The target is a protein from Bacillaceae annotated as a kinase, of which this sequence may be a single domain: MNFTIDPVGDTGIRISFQENVSSKLIHKIRRFCNYLENMGSEAITELVPAFDSITIYYKPHVSTYKQLSNQLNQMKDIPLLKENVISRRITIPVVYGGEWGPDLERVARQSGLSVSEVIELHQKPDYLVYMLGFLPGFPYLGGLDQRLATPRLDKPREKTPARAIGIAHEQTGIYPLESPGGWNIIGKTPITLFDIHKTGSEFLFRAGDYVNFEEVSAEQFYYIEEQLVEETYKLKIEEGYHA

Its site consisted largely of loops flanked by strands, with hydrophobic patches among charged side chains. The starting design was a helical minibinder of 94 residues: GLREYYGKQWEELEEFFGIDLDEAFAEEDDEEFAFDYFEFFLEFFSFYKQLPEKLKKRFFRELDEFKKNGGKSPKDLARFLSEQFQILIYLARR

A model of the two together, with the target as the first chain:
Amino acid sequence: MNFTIDPVGDTGIRISFQENVSSKLIHKIRRFCNYLENMGSEAITELVPAFDSITIYYKPHVSTYKQLSNQLNQMKDIPLLKENVISRRITIPVVYGGEWGPDLERVARQSGLSVSEVIELHQKPDYLVYMLGFLPGFPYLGGLDQRLATPRLDKPREKTPARAIGIAHEQTGIYPLESPGGWNIIGKTPITLFDIHKTGSEFLFRAGDYVNFEEVSAEQFYYIEEQLVEETYKLKIEEGYHA
Amino acid sequence: GLREYYGKQWEELEEFFGIDLDEAFAEEDDEEFAFDYFEFFLEFFSFYKQLPEKLKKRFFRELDEFKKNGGKSPKDLARFLSEQFQILIYLARR
């Protein structure tokens, strides 16, 4: 690996990769973060990935900057293996189309497919979450069928709802918060991805998770929302998943 | 370009950051990553609006320091905001 190492304040180290930003680099950063986490270092408190760097916060009373920096330099020659990542598979219920997916017909028309075919193809993959880089609250999902690739909307929406499922070019994803955006909205989930008030569980997804979308009816969508308010809904999560 | 596409959101973010985004994006080679950077900035702004006033003030002190240190590119800003996002969540728990 080719990276530089610099201090960040008194308790941080930034490693910066000397490569152009690409999905290949984002995956490399994900794998390196997983390697660092799997080491089980008592010194490292937090990893903050960006699209071309990782900022590592550490306990200076356990390891000095020099010690940790030397350790990181020795890691430049370590091959990163995909199979060393322990993954979850999370099944996300989605209501497609209608008021929840106002652009579904646009995606179908652009693809030369029926609405039913778009929904089927969107549900088929187990999408890899690679939020490495700059979007910890906005997951990048790898694996969208190329036939579903659709240019951004001609003009962005001023208010894309939280939990909206979208497509832009070769990407699919879920809006964690209400925000302006140019993605084609094809559906909505009742599941909250980000909640600042849930200490220790602010984010549903982690880099390296796999996501599968499962169509539900509008009736099932509202029933799941009711169950979430009552804290009785059990999101389907499979541990130890290997794609 | 991006300015014409986003219109008033572009102007809002220029005012919010106090950064000339036309200049910042001028050197961005990958058009799709330019859209991704800008959409992340919009997401961060939506998150920022939810923060208590104390944390909003803290963010602007850090932003001022970032700008003094010569950070200008969309990549630099995205990295800064990603780090601030993590810090601000930690502080909001308290």

Binder helix 1 lay along the target loop from L153 to P156. Helix 3 ran from target R152 past Y140, F138 and P180, and helix 5 stretched from target F51 and D52 to F194, E202 and F203. Every structure, and every verdict on whether binding rose, fell or held, was computed rather than measured. All mutations were in the binder.

## Candidate 1: F47I

The modeled complex suggested that F47I, versus the starting design, loosened binding. In helix 3, F47 had rested on target F194. Isoleucine kept that contact and added target L177, but probably made a poorer partner for F194 than an aromatic ring did.

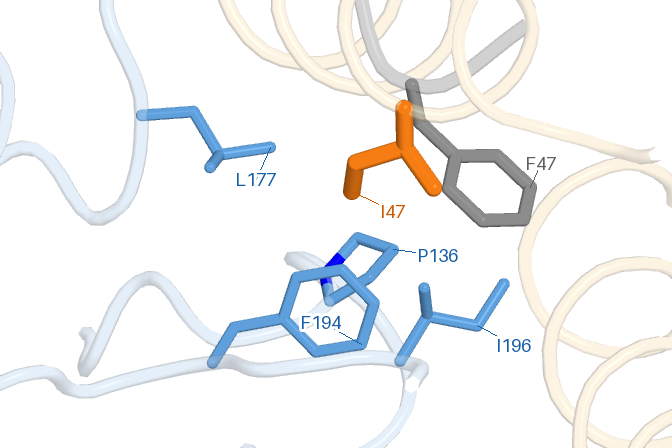
F47I near target L177 and F194, with the old side chain gray, the new one orange and target residues blue. These views use one predicted model apiece and draw its polar contacts as dashes; the discussion ignores those that don't recur across predictions.

## Candidate 2: F33L

When F33L was introduced, predicted binding was essentially unchanged. Neither side chain at this helix 3 position touched the target consistently, so there was little to lose. The starting design remained the running best.

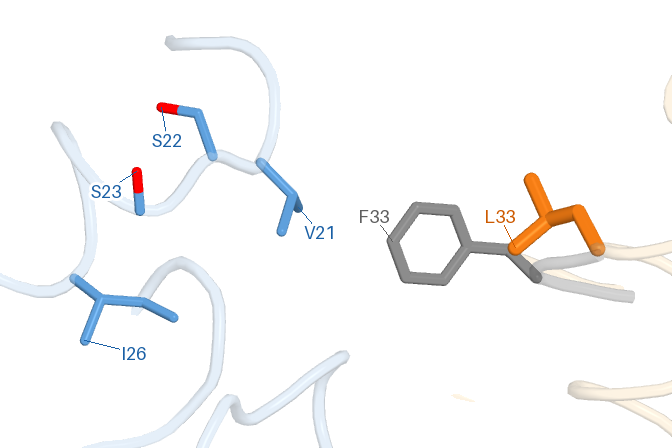
F33L with target V21, S22, S23 and I26.

## Candidate 3: Y5D

Taken on its own, Y5D appeared to disfavor binding in the model. Y5, in helix 1, had lain along target L153 to P156 and hydrogen-bonded to the L153 backbone. Aspartate retained only P156. The likely cost was replacing a ring with a short acid beside a loop that already carried D154.

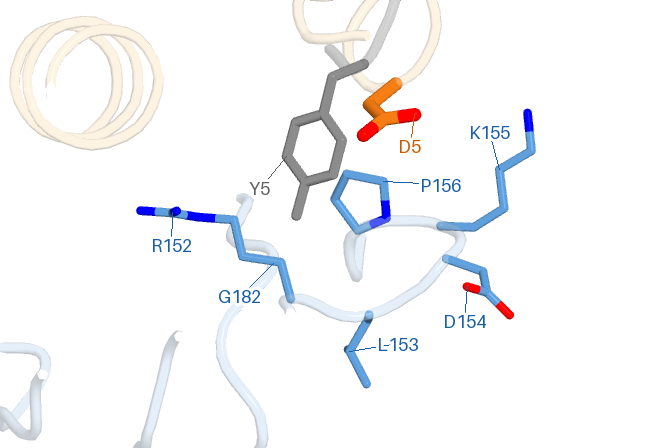
Y5D beside the target loop from R152 to P156.

## Candidate 4: Q9E and E39D

The Q9E/E39D variant was predicted to keep the affinity of the running best and was not adopted. Position 9, in helix 1, still touched target P180. In helix 3, the shorter D39 gave up hydrogen bonds to target Y175 and the G182 backbone but kept the salt bridge to R152, perhaps the more important interaction.

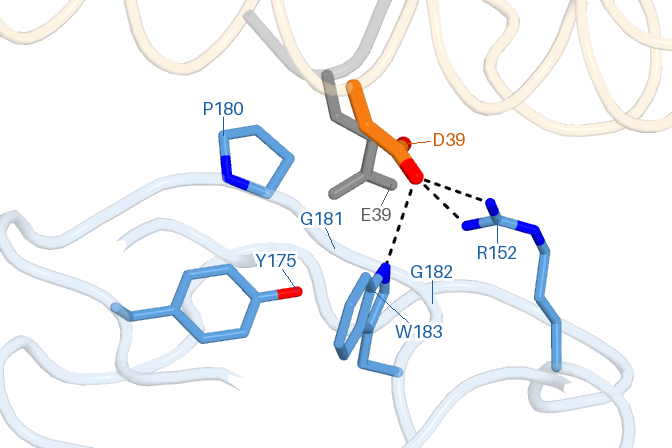
E39D with target R152, Y175 and G182.

## Candidate 5: E39R and S82R

The binder was changed by E39R and S82R, and what followed in the model was impaired binding. R39 reached target F138, Y140 and W183, but both it and binder D36 lost their salt bridges to target R152. In helix 5, where serine had only grazed the surface, R82 met target V48 and the backbone of P49 and G133. A positive charge near R152 was a plausible culprit, though neither mutation was tested alone.

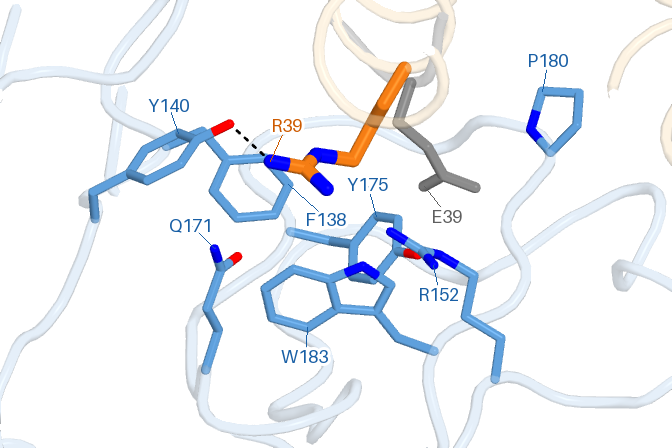
E39R among target F138, Y140, R152 and W183.

## Candidate 6: R79K and F85H

The models suggested that R79K with F85H loosened binding. Both lay in helix 5. K79 preserved the salt bridge to target D52 and added contact with F51. F85 had nestled against target P136, F194 and F203, whereas histidine picked up L135 but lost F194. A polar ring in that hydrophobic patch seemed the likelier liability.

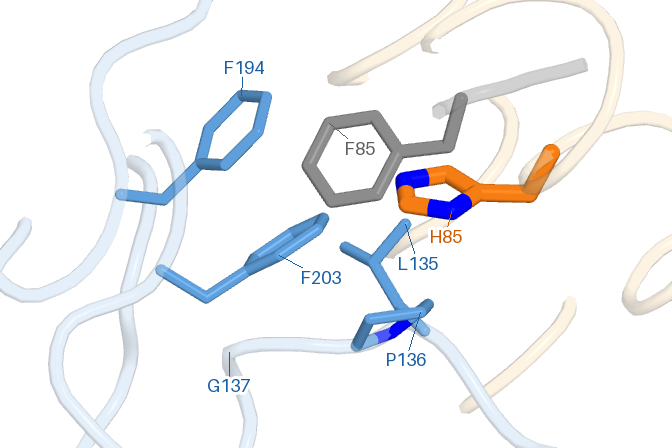
F85H with target L135, P136, F194 and F203.

## Candidate 7: Y6H

With Y6H introduced into helix 1, predicted binding weakened. Either ring touched target P156, while binder E39 lost contact with target Y175 and G181. Candidate 4 had tolerated similar losses, so the contacts did not readily explain this result.

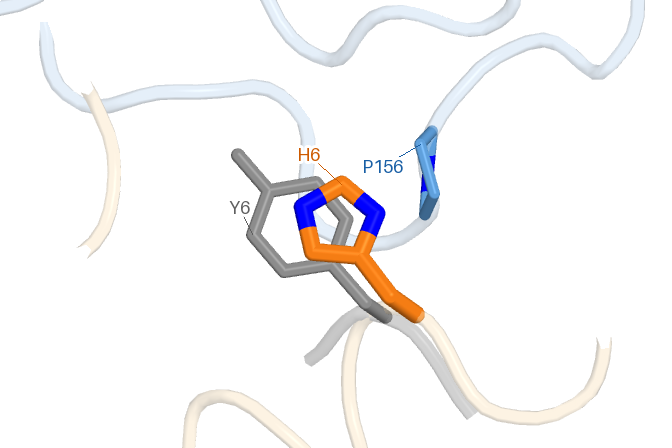
Y6H against target P156.

## Candidate 8: K8H and L42I

Taken together, K8H and L42I appeared to disfavor binding in the model. In helix 1, H8 formed a hydrogen bond to target E158, where lysine had made no lasting contact. In helix 3, I42 touched target P180 as leucine had. Binder E39 again let go of target Y175 and G181, but no clear cause emerged.

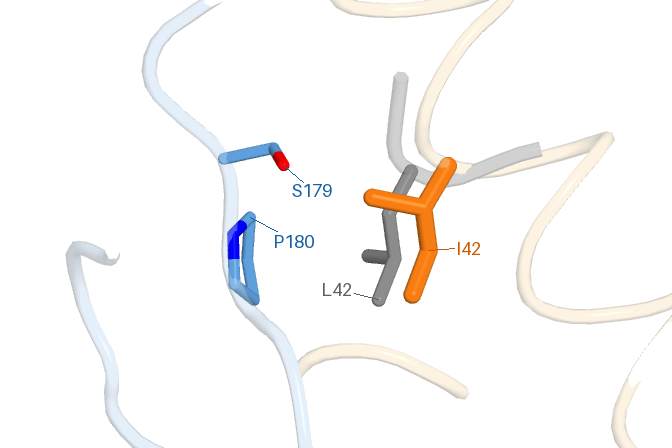
L42I beside target S179 and P180.

## Candidate 9: E43I and R93N

The E43I/R93N variant was predicted to gain affinity and became the running best. In helix 3, isoleucine replaced an acid against target F138 and P176, a more natural match for that nonpolar surface. In helix 5, N93 traded arginine's salt bridge to target E202 for hydrogen bonds to T199, E202 and the I196 backbone. Either mutation, or both, could have been responsible.

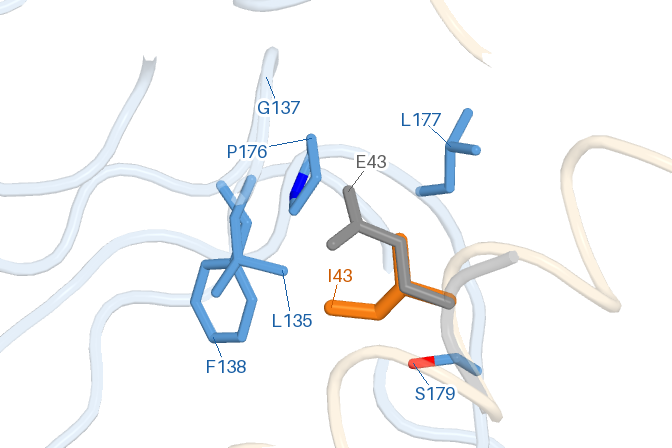
E43I with target G137, F138 and P176.

## Candidate 10: E39L and Q86F

E39L and Q86F were made together, and a severe impairment of predicted binding followed. The complex could not be modeled reliably, so there were no new contacts to read. E39 had paired with target R152 and hydrogen-bonded to G182 and W183, which a leucine side chain cannot do. Q86, in helix 5, had rested on target V48.

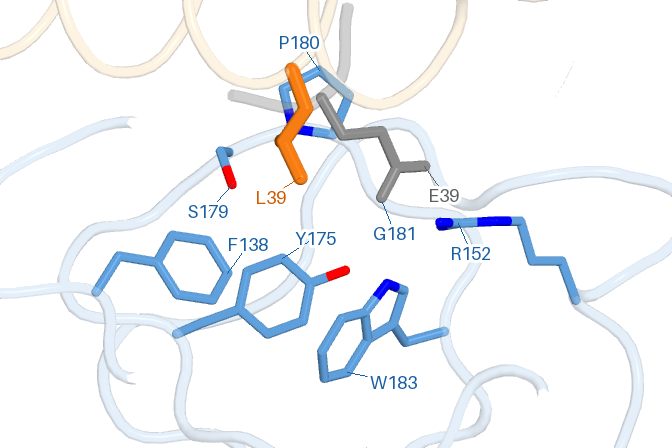
E39L with target R152, G181 and W183.

## Candidate 11: I89T

The modeled complex suggested that I89T tightened binding, and it was carried forward. Both side chains met target F194, E202 and F203 from helix 5, so the contacts offered no explanation. Threonine, still branched but partly polar, may have better suited a border between aromatic rings and an acid.

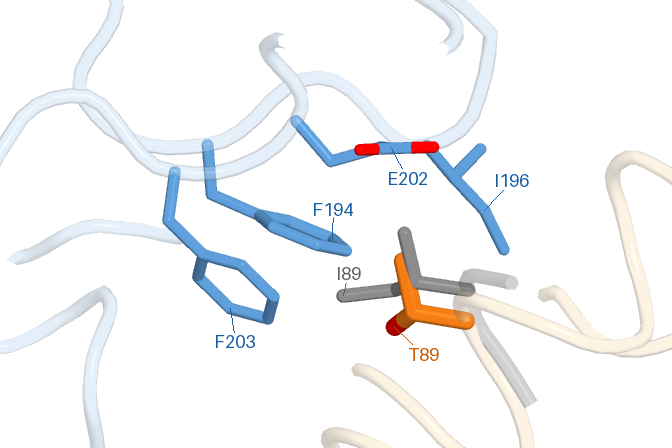
I89T among target F194, E202 and F203.

## Candidate 12: Q9D

Introducing Q9D left predicted binding essentially unchanged, and it was not kept. Aspartate touched target P180 just as glutamine and glutamate had, suggesting that neither length nor charge mattered much here.

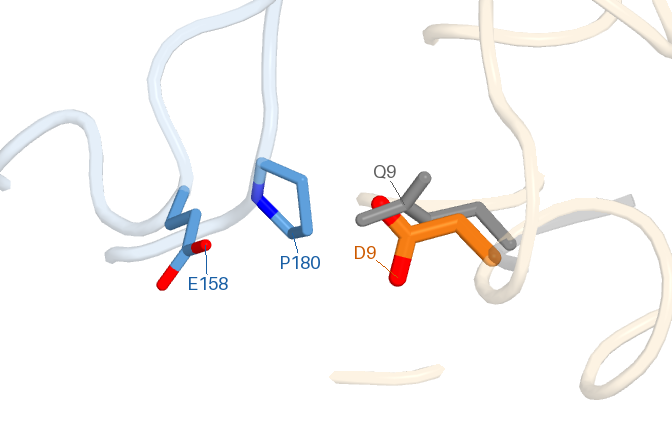
Q9D near target E158 and P180.

## Candidate 13: D36L

On its own, D36L appeared to favor binding in the model, and it joined the running best. In helix 3, leucine surrendered a salt bridge to target R152 but stayed against Y140, while binder Y5 and Y6 gained contacts with target G182. With binder E32 and E39 still pairing with R152, a hydrophobic partner for Y140 was probably worth more than another acid.

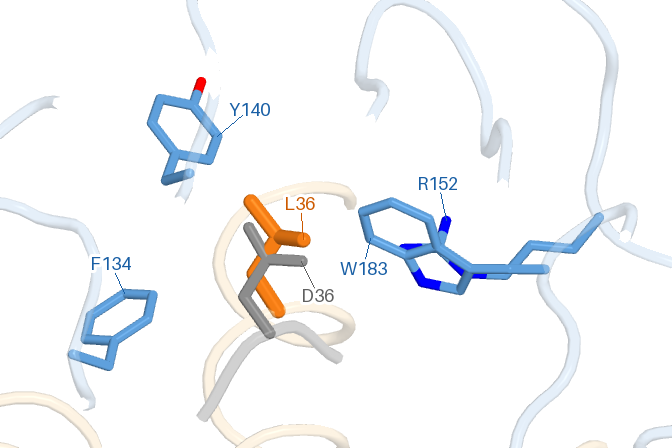
D36L with target F134, Y140, R152 and W183.

## Candidate 14: I43E

The I43E variant, which restored the original glutamate, was predicted to lose a great deal of affinity. Isoleucine had covered target F138, Y175 and P176. Glutamate instead engaged target R152, Y175 and the G182 backbone, the binder shifted, and its Y5 came away from target R152 and L153. The acid seemed to pull the pose toward R152, something it had not done in the starting design. This supported the value of I43, at least in this background.

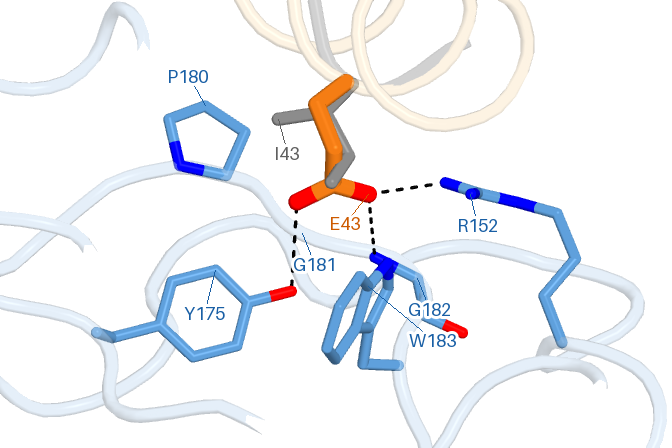
I43E with target R152, Y175 and G182, the old binder superposed on the new pose.

## Candidate 15: L42V

The binder was changed by L42V, with no net effect on predicted binding, and leucine stayed. Valine still reached target P180. Since this branched residue was tolerated, branching alone was an unlikely explanation for candidate 8.

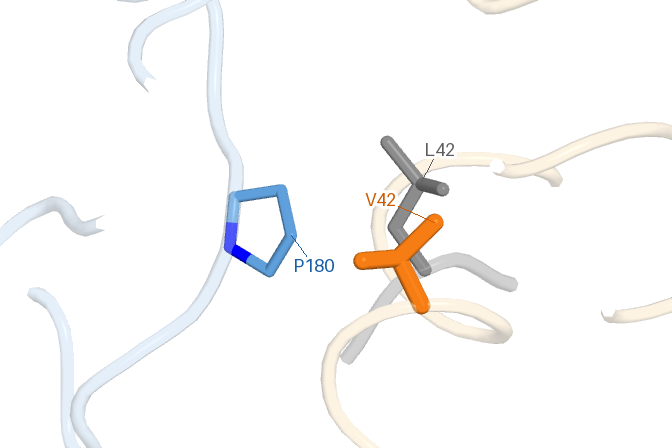
L42V against target P180.

## Candidate 16: Y5H

The model suggested that Y5H did not change binding, and tyrosine was retained. Histidine kept only target P156, losing the hydrogen bond to the L153 backbone and the rest of tyrosine's packing. Aspartate had shed much the same contacts, so its penalty may have reflected its charge or lack of a ring, although the backgrounds differed.

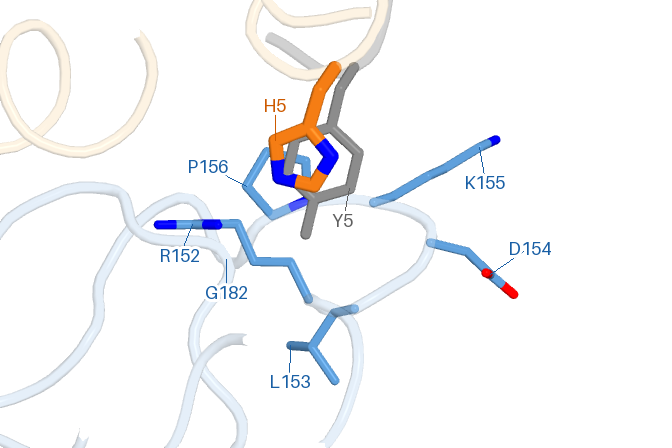
Y5H beside target L153, K155, P156 and G182.

## Candidate 17: E32Q and Q86F

When E32Q and Q86F were introduced, predicted binding stayed about the same, and neither was kept. In helix 3, Q32 replaced the salt bridge to target R152 with hydrogen bonds to R152 and H169. F86 extended from target V48 to P136 and F203. Its tolerance here pointed to E39L as the likelier cause of the drop in candidate 10.

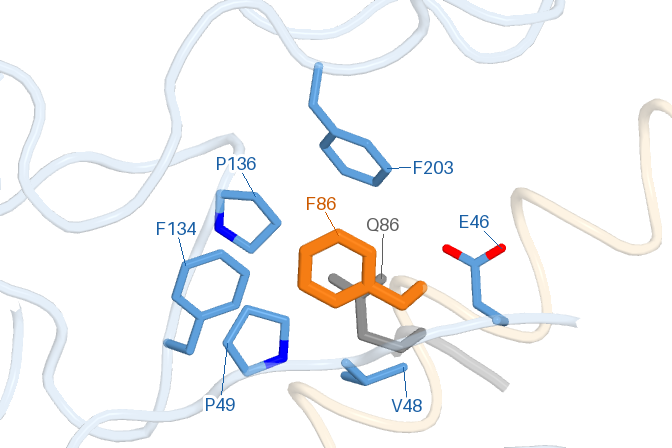
Q86F with target V48, P136 and F203.

## The final design

The best design overall was candidate 13, carrying D36L, E43I, I89T and R93N: GLREYYGKQWEELEEFFGIDLDEAFAEEDDEEFAFLYFEFFLIFFSFYKQLPEKLKKRFFRELDEFKKNGGKSPKDLARFLSEQFQILTYLANR

It was predicted to bind far better than the starting design, with a confidently modeled interface.

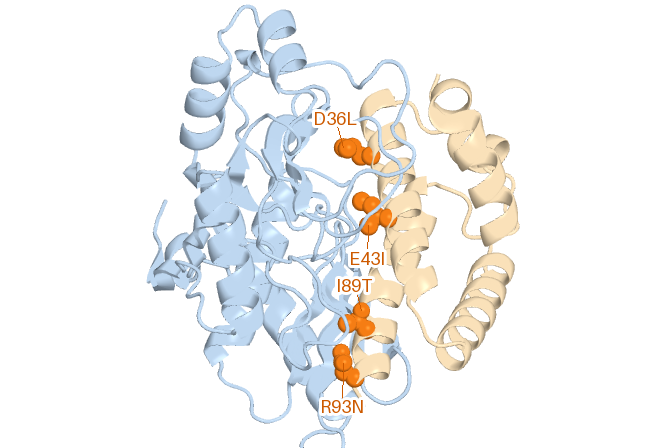
The final complex, with the target pale blue, the binder pale orange and the side chains that differ from the start as orange spheres.

## What this target wants

The predictions favored hydrophobic side chains along helix 3: L36 on target Y140, I43 on F138 and P176, and an aromatic F47 on F194. Among them, position 39 seemed to need an acid facing target R152. In helix 5, the favored design set F85 on target F194 and F203, the small, partly polar T89 beside them, and N93 hydrogen-bonding around T199. Binder K75, R79 and E83 formed salt bridges with target D52 and R14, though their importance was never isolated. In helix 1, the models favored tyrosine at 6 and accepted tyrosine or histidine at 5.

Binder positions 9 and 33 tolerated the mutations tried. The predictions argued against acids at 5, 36 and 43 and, less certainly, against arginine or leucine at 39 and histidine at 85. Added contacts alone were a poor guide, and matching each side chain to the polarity of its patch appeared to matter more.